# Mutations in a minibinder against a bacterial PaaI family thioesterase

Target, a bacterial PaaI family thioesterase: VSAEKCQLTLTVKDVHKQPYGLVHGGLNGVLIETACSLGANENVPENTFAVGIDLQVNHLRSVHDGSLTVIATPDHSGKTLQVWEAKIYNADHQLTSVGRCTLTNK

Starting binder: QILIIARLKGGGRYEATAYRKDENGNYVEVRTLKAETEGSKSSSKPKERRFYFFLPASESELREIIEVMLELLPQAFQ

The predicted pose of the binder on its target:
Amino acid sequence: VSAEKCQLTLTVKDVHKQPYGLVHGGLNGVLIETACSLGANENVPENTFAVGIDLQVNHLRSVHDGSLTVIATPDHSGKTLQVWEAKIYNADHQLTSVGRCTLTNK
Amino acid sequence: QILIIARLKGGGRYEATAYRKDENGNYVEVRTLKAETEGSKSSSKPKERRFYFFLPASESELREIIEVMLELLPQAFQ
């Protein structure tokens, strides 16, 4: 994790799935906000923290098994607000989700 | 909406607490889960770090969400 990039990998497990073996749609939101928040919090002073106030997610491809990699990068790092975007890839390097998180520095 | 506060407590210990907002605007604790990574240098940070997550999630999804977060946080601090 750095101020310029956060990359995380999750191995899909049965608890992450709905019936019929598809990964729960909420997982994309968790991955995206976690990666964006961790990166954003590297961009704030020691006595400050960034907290998410808006999250947008597009679900692009169904996921069954394997690993997911989320990569978050900043679009804007201001004094009061940060905007980060993130992309999730499956093990075959196909894009499965994209999203954007707006954070406020407190 | 659900607020999750994740805490890195030193010694490879991670704690996530989920709260929901009640009718009066107060946050009420719904669930806390704790995890520990096997004992590496993750405790080299001297201060507790806190991360705040606001998620558009239902209460029924909280266990899965917290478990996922506890798997992801150690990767950030290796």

All structures and binding effects described here are computed, not measured.

## Round 1: F51L and E71D

F51L and E71D leave predicted affinity about the same. On binder strand 4, Leu51 still touches target Asn41 but gives up Leu38. On the binder helix, the shorter Asp71 stays against target Leu10 but loses the salt bridge to Lys13, suggesting that this ion pair is dispensable. The starting design remains the baseline.

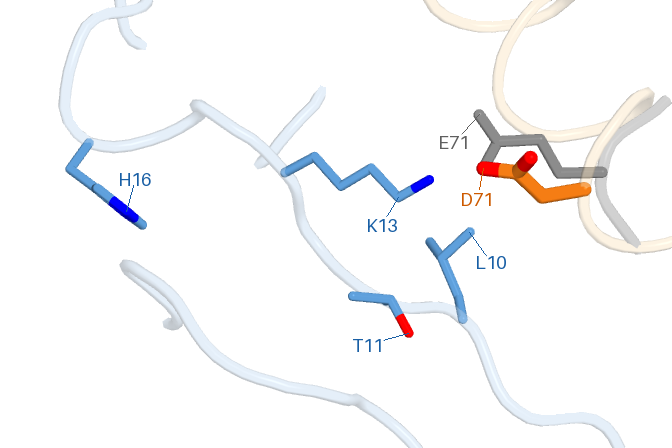
E71D near target Leu10, Lys13 and His16, with the old side chain gray, the new one orange and target residues blue. In every panel, a dashed line is a polar contact in that particular model; the text follows the consensus of the predictions, so the two can differ.

## Round 2: R31L and F77Y

With R31L and F77Y, predicted affinity increases. Binder Phe77 packs against target Leu38, whereas Tyr77 hydrogen-bonds to target Glu42. The added hydroxyl suits a carboxylate and plausibly explains the gain, although binder Leu31, which has no steady target contact, may contribute indirectly. Both mutations enter the baseline.

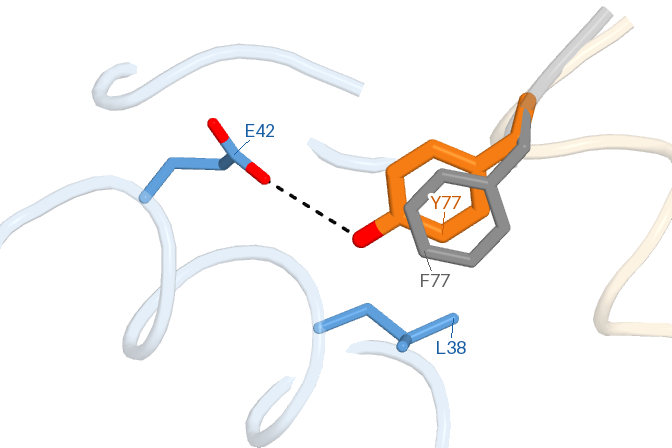
F77Y beside target Leu38 and Glu42.

## Round 3: T37V, Y52F, E64H and Y77F

The combination of T37V, Y52F, E64H and Y77F is predicted to be damaging. Binder Phe77 cannot hydrogen-bond to target Glu42, and binder Phe52 keeps target Val51 but loses Phe49. Binder His64 trades Glu64's backbone hydrogen bond at target Leu22 for one at Tyr20, while binder position 37 makes no steady contact. The lost hydroxyls may be responsible, and the baseline stands.

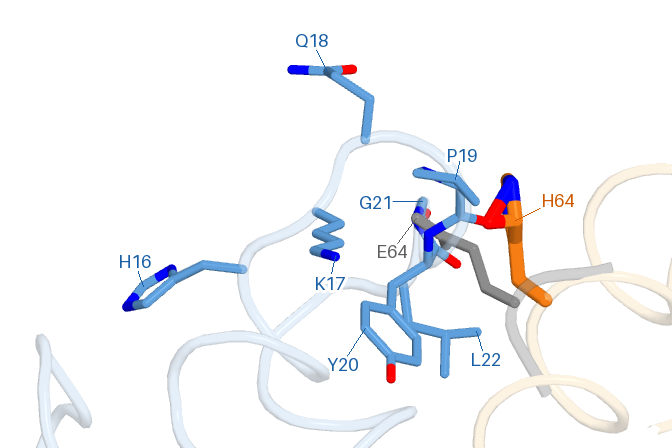
E64H near target Gln18, Tyr20, Gly21 and Leu22.

## Round 4: F54W, E64M, V68L and L72N

Predicted affinity decreases sharply with F54W, E64M, V68L and L72N, and the complex can no longer be modelled reliably. In the baseline, binder Val68 rests on target Leu10, Leu27 and Val30, and binder Leu72 on target Leu8, Leu31 and Thr34. A polar asparagine probably suits this largely hydrophobic surface poorly, but any of the mutations could contribute. None is kept.

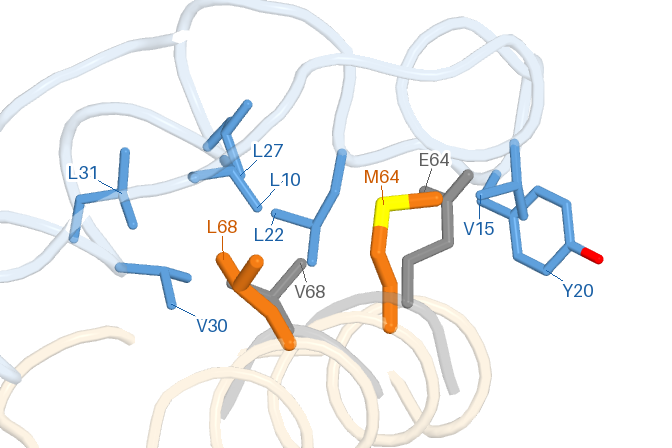
E64M and V68L near target Leu10, Leu22, Leu27 and Val30.

## Round 5: F51Y and A76R

F51Y with A76R is predicted to be tolerated, with little change in affinity. Binder Tyr51 preserves the ring's contacts with target Leu38 and Asn41. Binder Arg76 stays against target Val1 and adds a salt bridge to Glu42, but binder Tyr77 loses its hydrogen bond to that glutamate. One interaction may simply replace the other, and the baseline is unchanged.

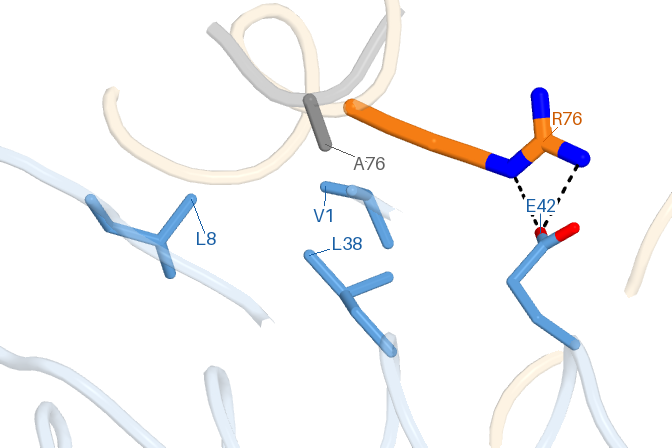
A76R near target Val1, Leu38 and Glu42.

## Round 6: K9Y, Y52F, E64L and Y77F

Predicted affinity is lower with K9Y, Y52F, E64L and Y77F. Binder Leu64 touches target Leu22 but cannot hydrogen-bond to its backbone, and binder Phe77 again lacks the bond to target Glu42. Binder Phe52 keeps its packing this time, and Tyr9 has no steady contact. Y52F and Y77F recur from round 3, so neither can be blamed alone. The set is discarded.

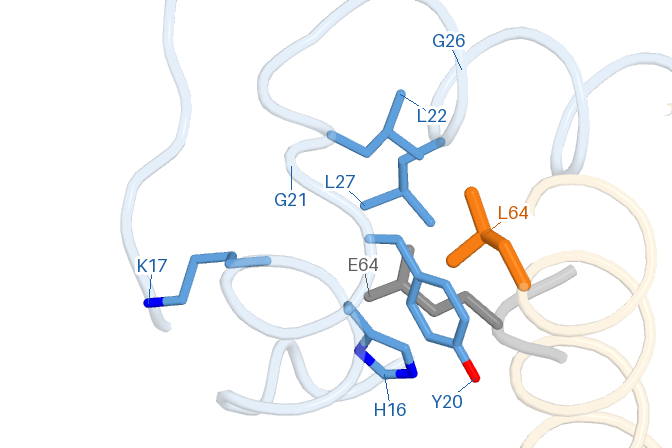
E64L near target Tyr20, Leu22 and Leu27.

## Round 7: F51Q and E71S

The pair F51Q and E71S is computed to be unfavorable. Binder Gln51 keeps its packing and adds hydrogen bonds to target Ser37 and Asn41, while binder Ser71 only grazes target Leu10. Binder Arg49 and Tyr77 lose their hydrogen bonds to the target Asn41 backbone and Glu42, respectively. The new polar contacts apparently fail to compensate, and the baseline holds.

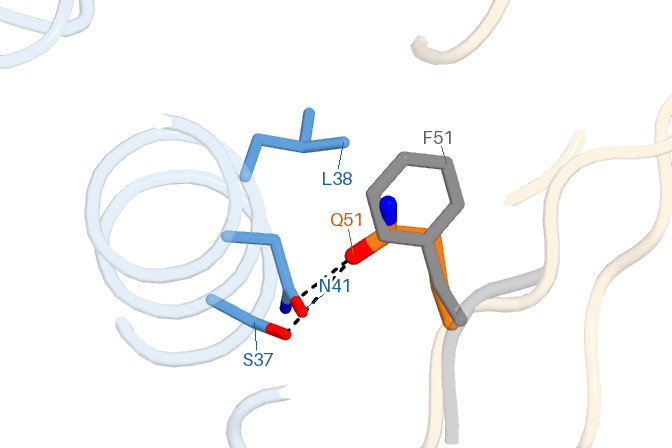
F51Q beside target Ser37, Leu38 and Asn41.

## Round 8: A6L, P46K, L55M and E64W

Together, A6L, P46K, L55M and E64W are predicted to be advantageous. Binder Glu64 contacts the target around Gln18 and Leu22, whereas Trp64 lies against target Leu27 and Val30. Covering these nonpolar helix residues with a broad ring is a likely source of the gain, though it is not tested alone. Binder Met55 has only a faint contact with target Glu33, and binder Leu6 and Lys46 make no steady contact. This design becomes the baseline.

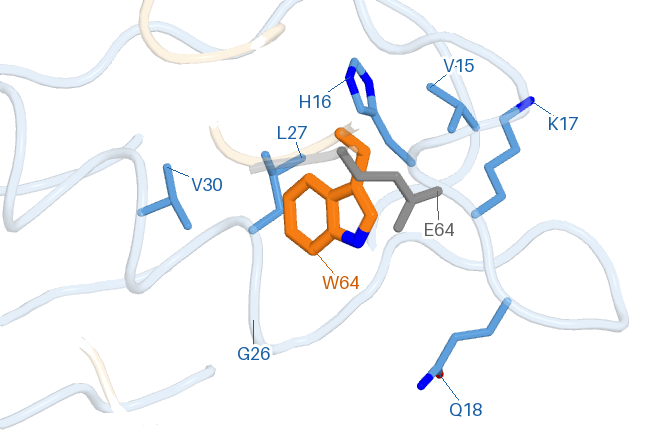
E64W near target Gln18, Gly26, Leu27 and Val30.

## Round 9: F53T and Y77L

F53T and Y77L give a much lower predicted affinity. Binder Phe53 spans target Glu33, Thr34 and Ser37, while the smaller Thr53 only hydrogen-bonds to Glu33. Binder Leu77 loses target Val1 and Glu42, and neighboring contacts along strand 4 rearrange. Removing both rings probably weakens the strand and helix contacts at once. Neither mutation is retained.

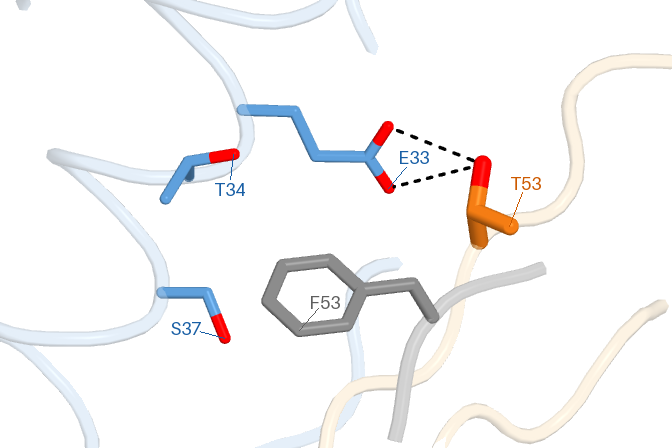
F53T beside target Glu33, Thr34 and Ser37.

## Round 10: S42H, F54Y, A57V and I66L

Predicted affinity is higher with S42H, F54Y, A57V and I66L. Binder Tyr54 sits against target Val51 as phenylalanine does, and the other mutated positions have no steady target contact. Binder Val68 and Met69 even lose target Val30, so the contacts do not explain the gain. All four mutations are carried forward.

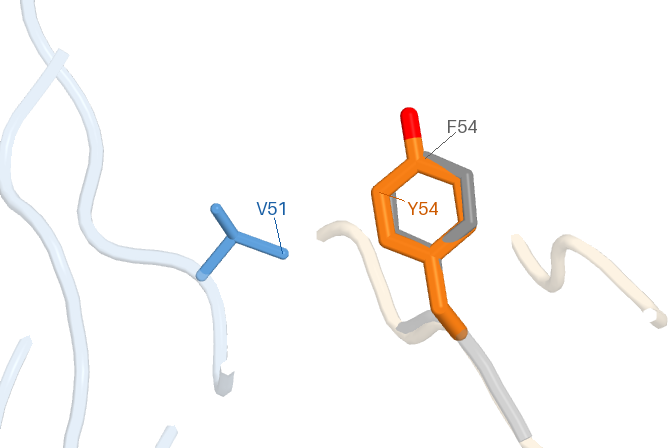
F54Y beside target Val51.

## Round 11: E36Y and T37V

E36Y with T37V is computed to be favorable and joins the baseline. These binder positions, at the end of strand 3 and in the next loop, make no steady target contact before or after. Tyrosine and valine both suit strand conformations, so an effect on the binder's own fold is possible, but the interface offers no explanation.

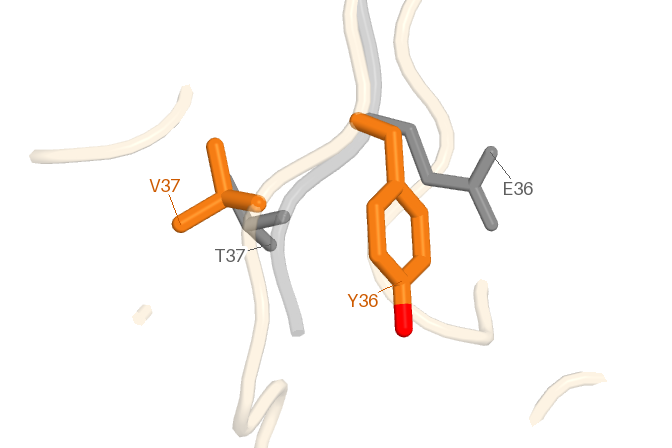
E36Y and T37V, with no target residue close enough to be drawn.

## Round 12: M55L, Q75N, A76F and Y77L

With M55L, Q75N, A76F and Y77L, predicted affinity decreases steeply. Binder Asn75 keeps the hydrogen bond to the target Thr9 backbone but no longer packs against that residue. Binder Phe76 reaches target Leu38 and Glu42 yet loses alanine's backbone hydrogen bond with target Val1. Binder Leu77 again disengages, and Leu55 still only brushes target Glu33. Disruption at the helix end is a plausible cause, and the baseline stays.

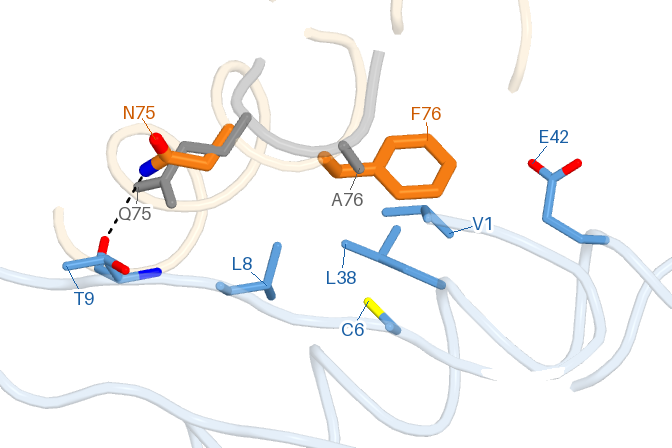
A76F and Q75N near target Val1, Leu8, Thr9, Leu38 and Glu42.

## Round 13: R49S and Q75V

R49S and Q75V are predicted to be severely damaging. Binder Ser49 loses arginine's salt bridge to target Glu42 and its hydrogen bond to the Asn41 backbone. Binder Val75 still touches target Leu8 and Thr9 but has no amide to bond with the Thr9 backbone. Binder Tyr77 also releases target Glu42. These polar links appear to matter collectively, and both mutations are dropped.

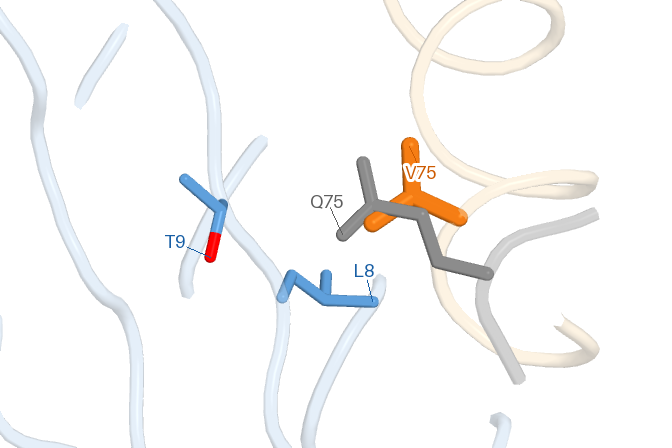
Q75V beside target Leu8 and Thr9.

## Round 14: F53L and A76I

F53L and A76I lower predicted affinity. Binder Leu53 retains target Glu33 and Ser37 but not Thr34. Binder Ile76 gains target Leu38 and loses the backbone hydrogen bond with Val1, while binder Tyr77 leaves target Val1 and Glu42. As with arginine and phenylalanine, a larger residue at binder position 76 coincides with loss of the neighboring bond to target Glu42, although round 12 also removes the tyrosine itself. The baseline is retained.

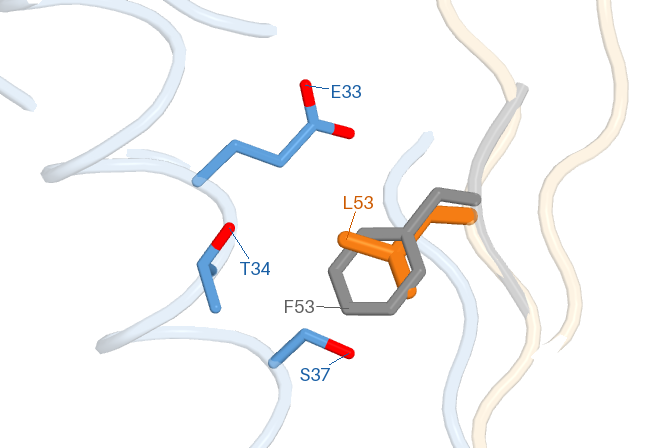
F53L beside target Glu33, Thr34 and Ser37.

## Round 15: F51S and E71D

Predicted affinity is far lower with F51S and E71D, and no reliable binding arrangement emerges. Since E71D is tolerated alongside F51L in round 1, albeit on an earlier baseline, suspicion falls on binder Ser51. It is probably too small to replace the ring against target Leu38 and Asn41. The baseline does not change.

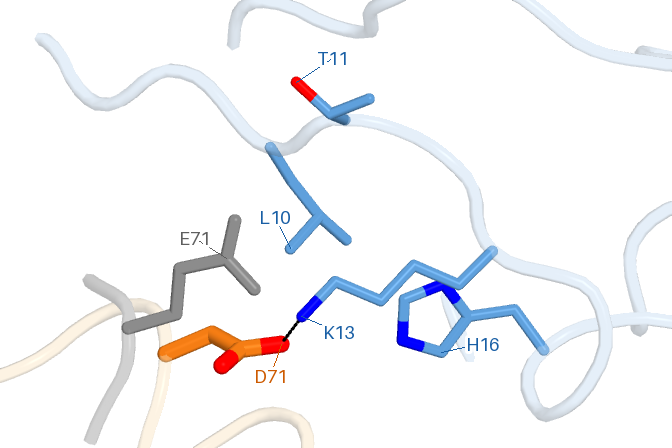
E71D near target Leu10, Lys13 and His16.

## Round 16: F51T, V68A, E71Q and Y77H

The set F51T, V68A, E71Q and Y77H is computed to be strongly unfavorable, and the binder docks differently. Binder Thr51, Ala68 and Gln71 have no steady contacts, giving up packing on target Leu38, Asn41, Leu10, His16 and Leu27. Binder His77 hydrogen-bonds to target Glu42 and the Asn41 backbone in the new arrangement, which apparently cannot offset that loss. The set is not adopted.

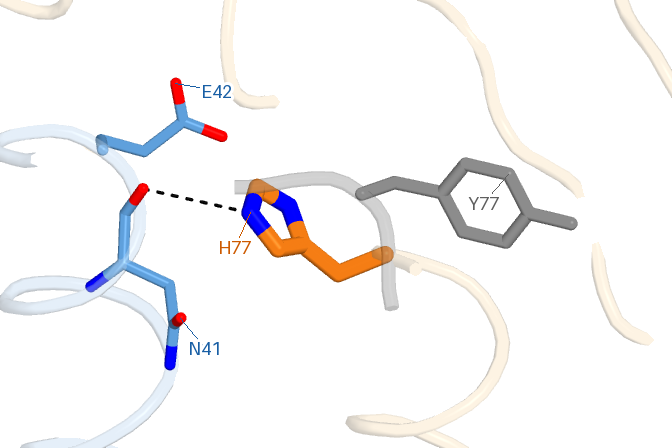
Y77H near target Asn41 and Glu42, with the old binder laid onto the new pose.

## The final design

The best design is the baseline from round 11, which combines the mutations of rounds 2, 8, 10 and 11. Its predicted affinity is far higher than that of the starting binder, and its interface is modelled with confidence.

Final binder: QILIILRLKGGGRYEATAYRKDENGNYVEVLTLKAYVEGSKHSSKKKERRFYFYMPVSESELRWILEVMLELLPQAYQ

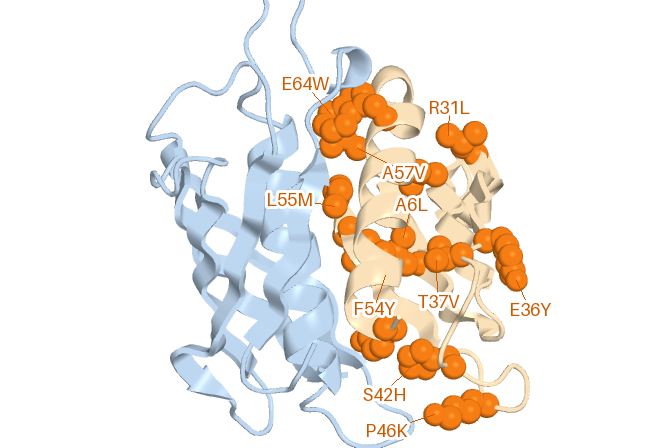
The whole final complex, with the target pale blue, the binder pale orange and side chains that differ from the start as orange spheres.

## What the predictions favor

The predictions favor a binder whose helix covers the target's nonpolar surface around Leu8, Leu10, Leu27, Val30, Leu31 and Leu38, using Trp64, Ile65, Val68, Leu72 and Leu73. On binder strand 4, they favor Phe53 over target Glu33, Thr34 and Ser37, with aromatic residues at binder positions 52 and 54 against target Val51. Binder position 51 appears to need bulk and nonpolar character, accepting phenylalanine, tyrosine or leucine.

The favored polar links run from binder Arg49 and Tyr77 to target Glu42, from binder Arg49 to the target Asn41 backbone, and from binder Gln75 to the target Thr9 backbone. Alanine suffices at binder position 76, and a salt bridge to target Lys13 seems optional.

The predictions argue against small or polar replacements at binder positions 51, 53, 68 and 72, bulky hydrophobic residues at 76, and removal of the hydrogen-bonding groups at 49, 75 and 77. Because every round combines mutations, each of these preferences is an inference.